User: The target is Si:dkeyp-80c12.8 from Danio.

Target sequence: MKKLCAVCILVIFTHDLARVSYTVMALKCNLCISKGTSLQCTPSVQTCFGSFDVCTHIQLRPQILGSASIRSCMTRSFCLIYTLNEDVNATCCNTDLCN

Starting antibody Fv, numbered sequentially along each chain: VH: EVQLQESGPSLVKPSQTLSLTCSVTGDSVTTRAWSWIRKFPGNKLEYMGYIFLDGSTYYHPSLKSRISITRDTSKNQYYLQLNSVTTEDTATYYCARHPPEYWGQGTSVTVSS VL: DIVLTQSPATLSVTPGDSVSLSCRASQSVFLFFHWYQQKSHESPRLLIKYVSFRSSGIPSRFSGSGSGTDFTLSINSVETEDFGMYFCQQSFADQLTFGGGTKLEIK

Co-folded model of the target and the binder:
């Protein structure tokens, strides 16, 4: 897992990234929403800020009508909560673009 | 069927600590995330925080200095403690299993001299 | 925090009317968006989960739509039991937030 950006930690607490211009290592995740009749999407790259330290792929289970899924940054705790949710299949990983 | 029930005092004086209990049946407090949510006069809902299956917690940033969520697995209960209350903490307090689909009935708490 | 802004604050209707309630998020919450109903002296009840999926036991006159930042709850032919408060809620971030609510009341 890439470490949370040390410089971005201060900015995240202030909600102002403009104060810090240095680029440091931050986790990158696929960002993609798939719904309706299309099961595919072309992902873009999401840079994870703050406590967002995993990539997730969350899919609605088949018993819920309409295919839908999301790939994005998420906090580890919240992603793990989704792995226990009855409505979804969720995976959590912590390397760049692992989702 | 999962059921949650809040209990605790209905009146607390300013600067004191508010302590509430959520009793859970139909599931274990060690299996998911268990949360506290409050509704202020005027119908505003605030998500206060949760205790996760491994005992770790998440708290609303504005409450972090004075909130504690704990559990007793032998009683299958989890607890809210809110220190240094003011009249602005007057609300109906709910416990809920995260994600919030199963809610307790709510308990009304007034903070007043 | 992700701010959810509901409109209108109050909606006065006659039973049988069809209505729409709006909720706008300050940033994308993707599909992690839900609607709750709360009647007087009751706990909130989950109506719609993940934008458009009715929770178990919810009548088909309730439907949800939207994407990203703009979401709508529709009630087709309001019944007398539907009057009460409606809240939107996002579950994308750990800090779950609710909208300010829309009161649905009898005209």

Reply: All structures and effects described here are computed predictions, and none is confirmed by experiment.

User: What do heavy R32I, heavy P99H and light F32V do?

Reply: Their predicted effect is negative, so the starting design remains the reference. There, heavy Arg32 forms a salt bridge with target Glu86 and hydrogen-bonds to Leu84's backbone, heavy Pro99 grazes target Asn85, and light Phe32 rests against target Ile58, Ile70 and Tyr82. Removing the charge and the ring may cost these contacts, but the candidate cannot be placed reliably.

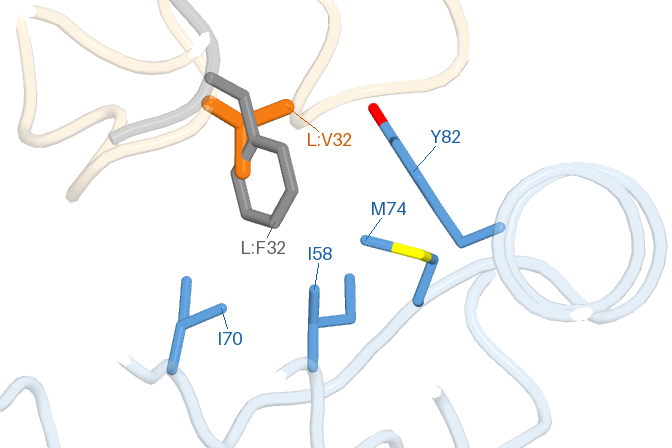
Light F32V near target Ile58, Ile70, Met74 and Tyr82, with the old side chain gray, the new orange and the target's residues blue. These views use one predicted model apiece and draw its polar contacts as dashes; the discussion ignores those that don't recur across predictions.

User: What about heavy R32K with light D94E?

Reply: The predicted effect is positive, and this becomes the reference. Light Glu94 keeps aspartate's contacts with target Thr75 and Phe78 and adds a hydrogen bond to Ser77, plausibly through longer reach. Heavy Lys32 loses arginine's bonds and only brushes target Leu84, while heavy Asp54 gains a salt bridge to target Arg76. Neither change can be credited alone.

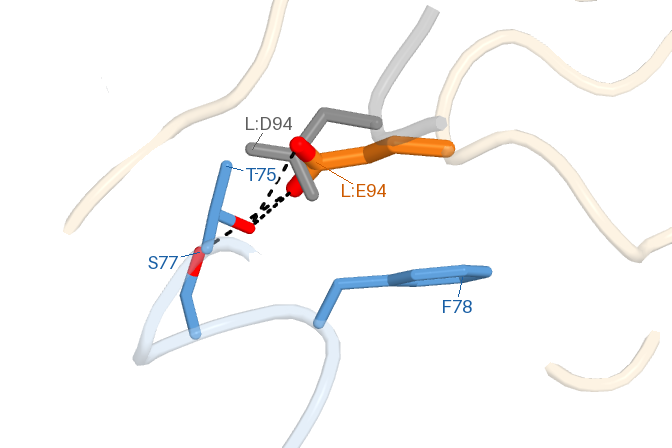
Light D94E with target Thr75, Ser77 and Phe78.

User: And light F30L, Y50T and F92S?

Reply: The prediction is negative, and the reference stands. Light Tyr50 lies against target Leu60, Ile64 and Asp87 and hydrogen-bonds to Asn85; threonine makes no lasting contact, a likely cost. Light Leu30 preserves the packing on target Ile33 and Ile70, whereas light Ser92 gives up Ile70.

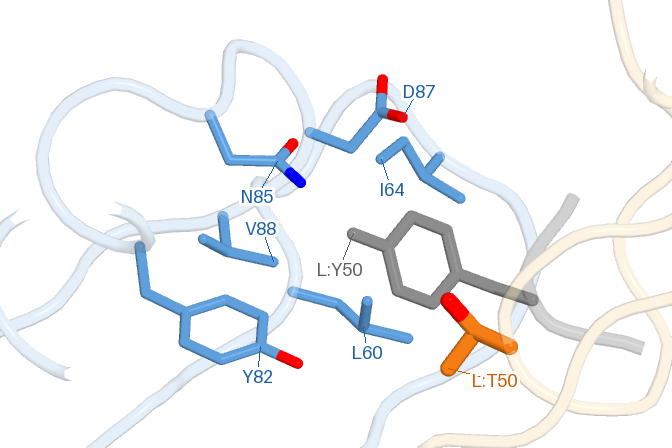
Light Y50T with target Leu60, Ile64, Asn85 and Asp87.

User: How do heavy Y50W, heavy F52S and light F92L fare?

Reply: They have a positive predicted effect and are carried forward. Heavy Trp50 trades tyrosine's hydrogen bond to target Ser77 for packing across helical Ser77, Phe78 and Ile81, which may suit its broader ring. Heavy Ser52 and light Leu92 only skim surfaces that the phenylalanines pack against, so those rings seem dispensable in this combination.

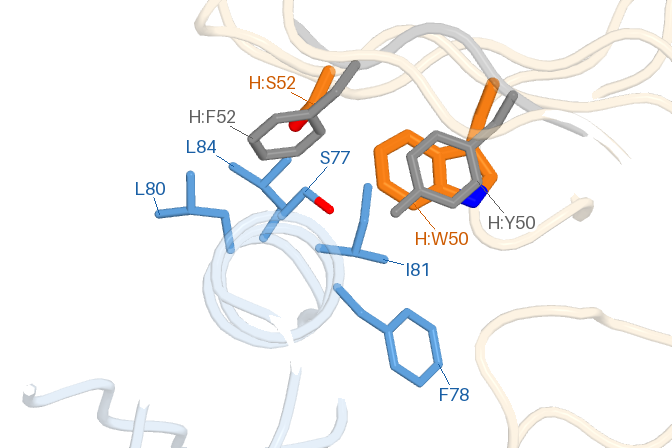
Heavy Y50W and F52S with target Ser77, Phe78, Leu80, Ile81 and Leu84.

User: What about heavy W50Y, heavy L53Y and light F30L?

Reply: This candidate is dropped, with a negative predicted effect. Heavy Tyr50 retains only target Ile81, although heavy Tyr53 adds target Leu80 and light Leu30 adds target Leu31. The binder also shifts, losing the bridge to target Arg76 and bringing heavy Glu101 near the like-charged target Asp87, so the cause is unclear.

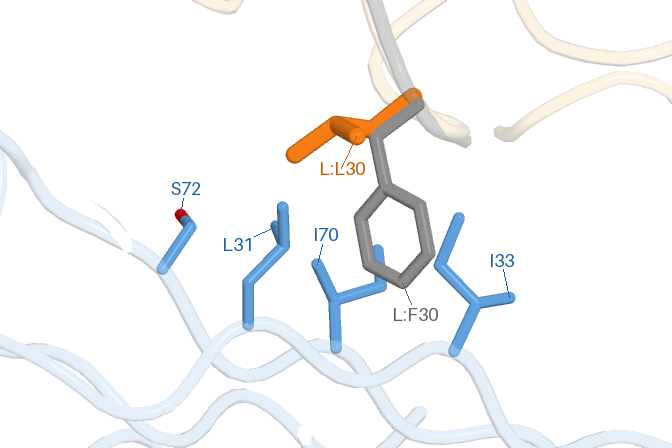
Light F30L with target Leu31, Ile33 and Ile70, the old binder overlaid on the new pose.

User: And heavy A33F with light Q95P?

Reply: The predicted effect is negative, so neither is kept. Heavy Ala33 touches target Ile81; phenylalanine also reaches Leu80 and Leu84. However, the binder moves, heavy Trp50 loses target Phe78 and Ile81, and heavy Leu53 loses target Leu84, suggesting that the ring crowds its neighbours. Light position 95 has no stable contact either way.

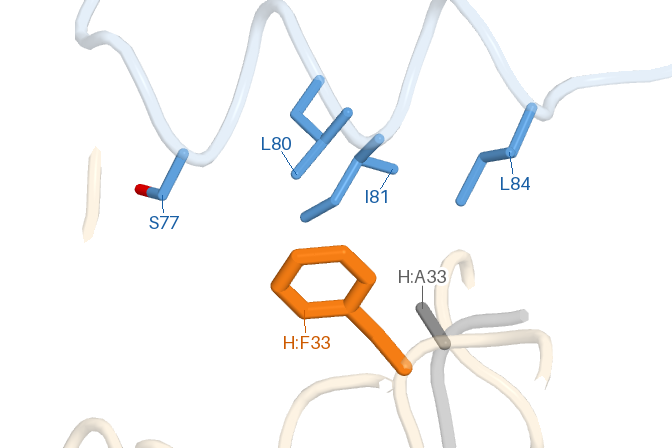
Heavy A33F with target Ser77, Leu80, Ile81 and Leu84.

User: What happens with heavy W50Y and light A93S?

Reply: The predicted effect is roughly neutral, leaving the reference in place. Here heavy Tyr50 covers target Ser77, Phe78 and Ile81 as tryptophan does, and hydrogen-bonds to Ser77 and Phe78's backbone, which may explain the tie. Light Ser93, like alanine, just grazes target Phe78.

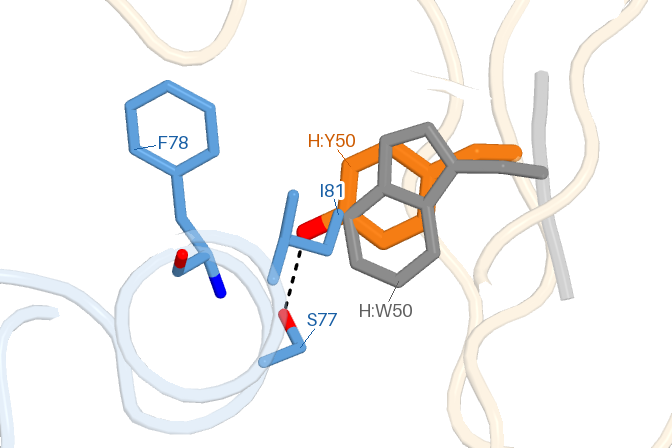
Heavy W50Y with target Ser77, Phe78 and Ile81.

User: How about heavy L53Y and P100L?

Reply: The prediction is positive, making this the reference. Heavy Tyr53 meets target Leu84 as leucine does, heavy position 100 has no steady contact before or after, and the bridge to target Arg76 disappears. These contacts do not explain the gain.

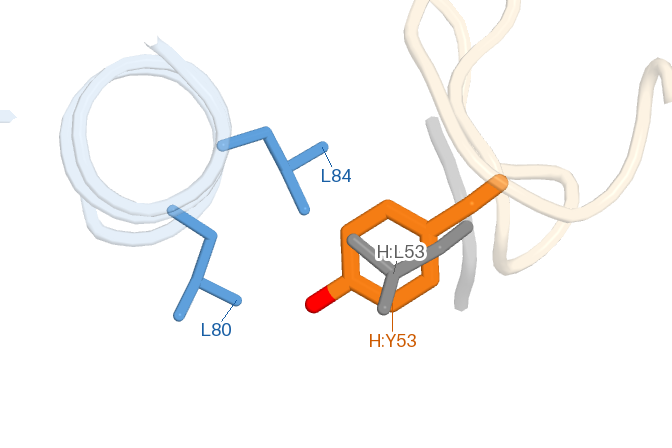
Heavy L53Y with target Leu80 and Leu84.

User: And heavy W50M with light E94V?

Reply: A strongly negative predicted effect rules this pair out. Light Val94 still touches target Phe78 but cannot form glutamate's hydrogen bonds to the Thr75 and Ser77 hydroxyls. Heavy Met50 keeps target Ile81 and adds Phe78, so the lost bonds seem the likelier cause, though the changes are not separated.

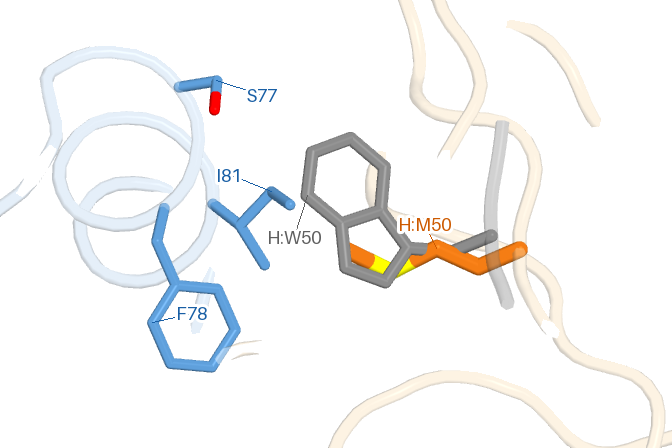
Heavy W50M with target Ser77, Phe78 and Ile81.

User: What do light F30L and Q95P do together?

Reply: Their predicted effect is positive, and both enter the reference. Light Leu30 keeps target Ile33 and Ile70 and swaps Ser69 for Leu31, an aliphatic patch that may suit leucine. Light Pro95, like glutamine, lacks steady contact. Elsewhere, heavy Lys32 gains a salt bridge to target Glu86. Both changes also appear in rejected candidates, so context evidently matters.

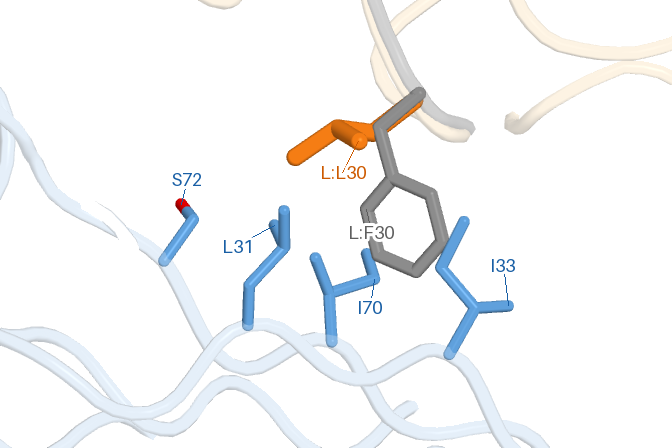
Light F30L with target Leu31, Ile33 and Ile70, the old binder overlaid on the new pose.

User: What about heavy Y53F and light E94R?

Reply: The effect is predicted to be strongly negative, and the reference holds. Light Arg94 reverses the charge and keeps a hydrogen bond to target Ser77 but loses Thr75, while light Ser91 loses its backbone bond to target Tyr82. Heavy Phe53 keeps target Leu84 and adds Leu80, so the disturbed polar contacts look more suspect.

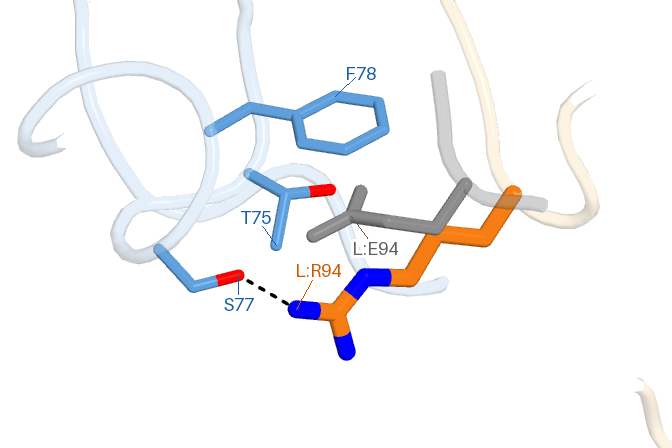
Light E94R with target Thr75, Ser77 and Phe78.

User: And light L92I, A93V and L96F?

Reply: These are discarded, their predicted effect being strongly negative. Light Val93 loses alanine's contact with target Phe52, and light position 92 stays peripheral. Light Phe96 extends from target Phe78 to Ile81, while heavy Trp50 loses that Phe78 contact, perhaps through crowding.

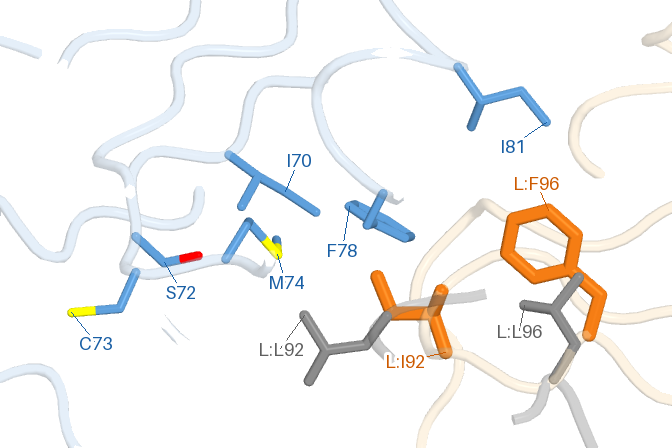
Light L92I and L96F with target Ile70, Met74, Phe78 and Ile81.

User: How do heavy W50Y and light A93S fare on the current reference?

Reply: Here the predicted effect is strongly negative, and neither is adopted. Heavy Tyr50 holds only target Ile81, losing Ser77 and Phe78, while light Ser93 keeps target Phe52. Light Lys49 and Tyr50 also lose target Leu65. The same pair is neutral earlier, possibly because tyrosine there still spans the helix surface.

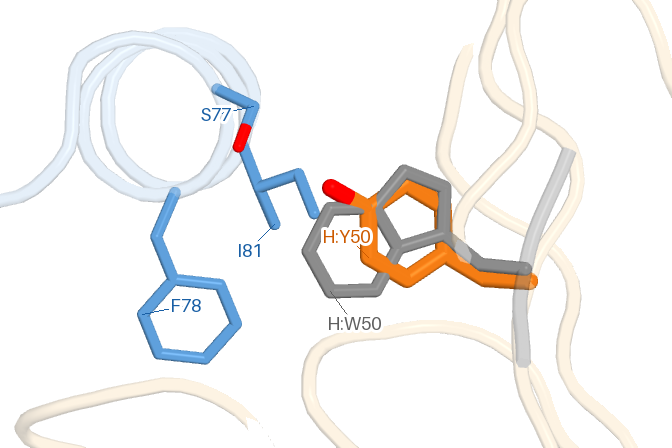
Heavy W50Y with target Ser77, Phe78 and Ile81.

User: What about heavy S52E, light S91Y and light L96F?

Reply: The prediction is strongly negative, so the reference stays. In it, light Ser91 hydrogen-bonds to target Tyr82, light Ser91 and Leu96 both touch target Phe78, and heavy Ser52 skims target Leu84. The added rings may overfill the space around Phe78, but no dependable pose emerges to show it.

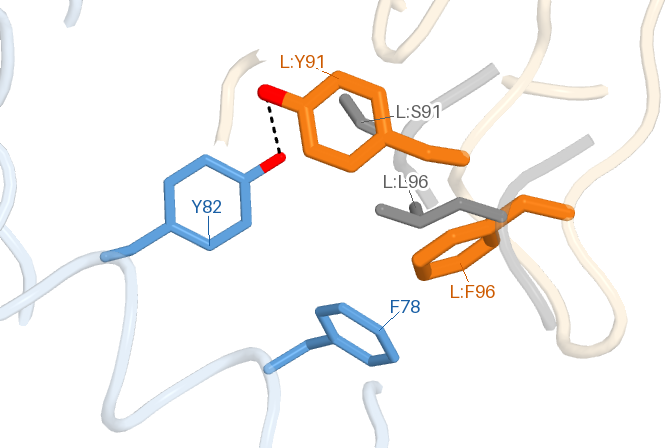
Light S91Y and L96F with target Phe78 and Tyr82.

User: And light L31I with L92F?

Reply: Their predicted effect is strongly negative, and both are dropped. Light Leu31 sits against target Ile33 and Ile70, whereas isoleucine meets Leu60 instead, perhaps because it branches nearer the backbone. Light position 92 remains marginal. Heavy Lys32 also loses its bridge to target Glu86, and heavy Ala33 loses target Ile81.

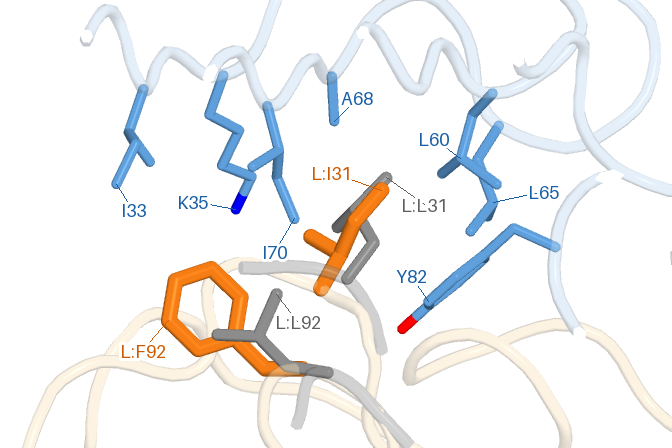
Light L31I and L92F with target Ile33, Leu60 and Ile70, the old binder overlaid on the new pose.

User: What do light L30N and F53H do?

Reply: The reference is retained, as the predicted effect is strongly negative. Light Asn30 keeps target Ile33 but loses Leu31 and Ile70; light His53 exchanges target Leu60, Leu65 and Gly66 for Ile64. Polar groups probably suit these greasy surfaces poorly. The binder also shifts, and heavy Lys32 loses target Glu86.

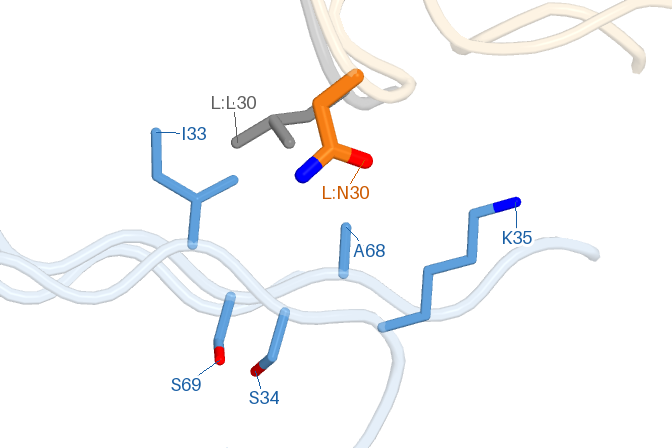
Light L30N with target Ile33, Ser34, Lys35, Ala68 and Ser69, the old binder overlaid on the new pose.

User: Which candidate is best overall?

Reply: The one carrying heavy R32K, Y50W, F52S, L53Y and P100L with light F30L, F92L, D94E and Q95P. Against the start, the predicted effect is strongly positive, and the interface is modelled with confidence.

Its sequence: VH: EVQLQESGPSLVKPSQTLSLTCSVTGDSVTTKAWSWIRKFPGNKLEYMGWISYDGSTYYHPSLKSRISITRDTSKNQYYLQLNSVTTEDTATYYCARHPLEYWGQGTSVTVSS VL: DIVLTQSPATLSVTPGDSVSLSCRASQSVLLFFHWYQQKSHESPRLLIKYVSFRSSGIPSRFSGSGSGTDFTLSINSVETEDFGMYFCQQSLAEPLTFGGGTKLEIK

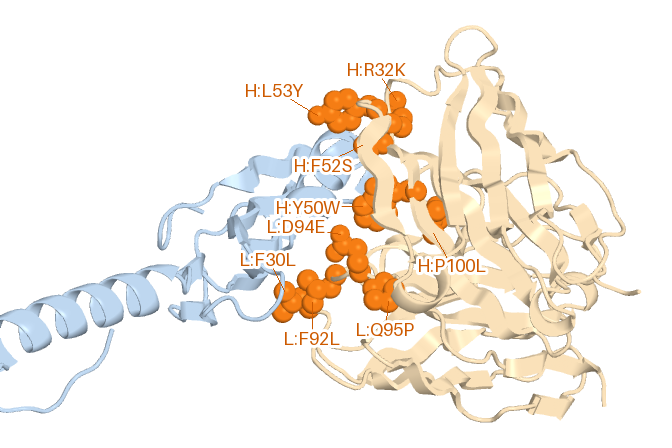
The whole final complex, target pale blue and binder pale orange, with side chains that differ from the start as orange spheres.

User: What does this target want from a binder?

Reply: The predictions favor hydrophobic packing supported by well-placed polar bonds. Along target Ser77 to Leu84, that means broad heavy Trp50, small heavy Ala33, heavy Tyr53 and moderately sized light Leu96. Around target Ile33 and Ile70, they favor light Leu30, Leu31 and Phe32, with aromatic light Tyr50 and Phe53 over target Leu60 and Leu65.

The favored polar partners are light Glu94 for target Thr75 and Ser77, and small light Ser91 for target Tyr82. Heavy Lys32 and Arg97 pair with target Glu86, and light Lys49 with target Asp87.

Because changes come in groups, the warnings are inferences: avoid extra bulk at heavy 33 and light 91 and 96, valine or arginine at light 94, isoleucine at light 31, and smaller or more polar replacements for the favored residues at light 30, 32, 50 and 53.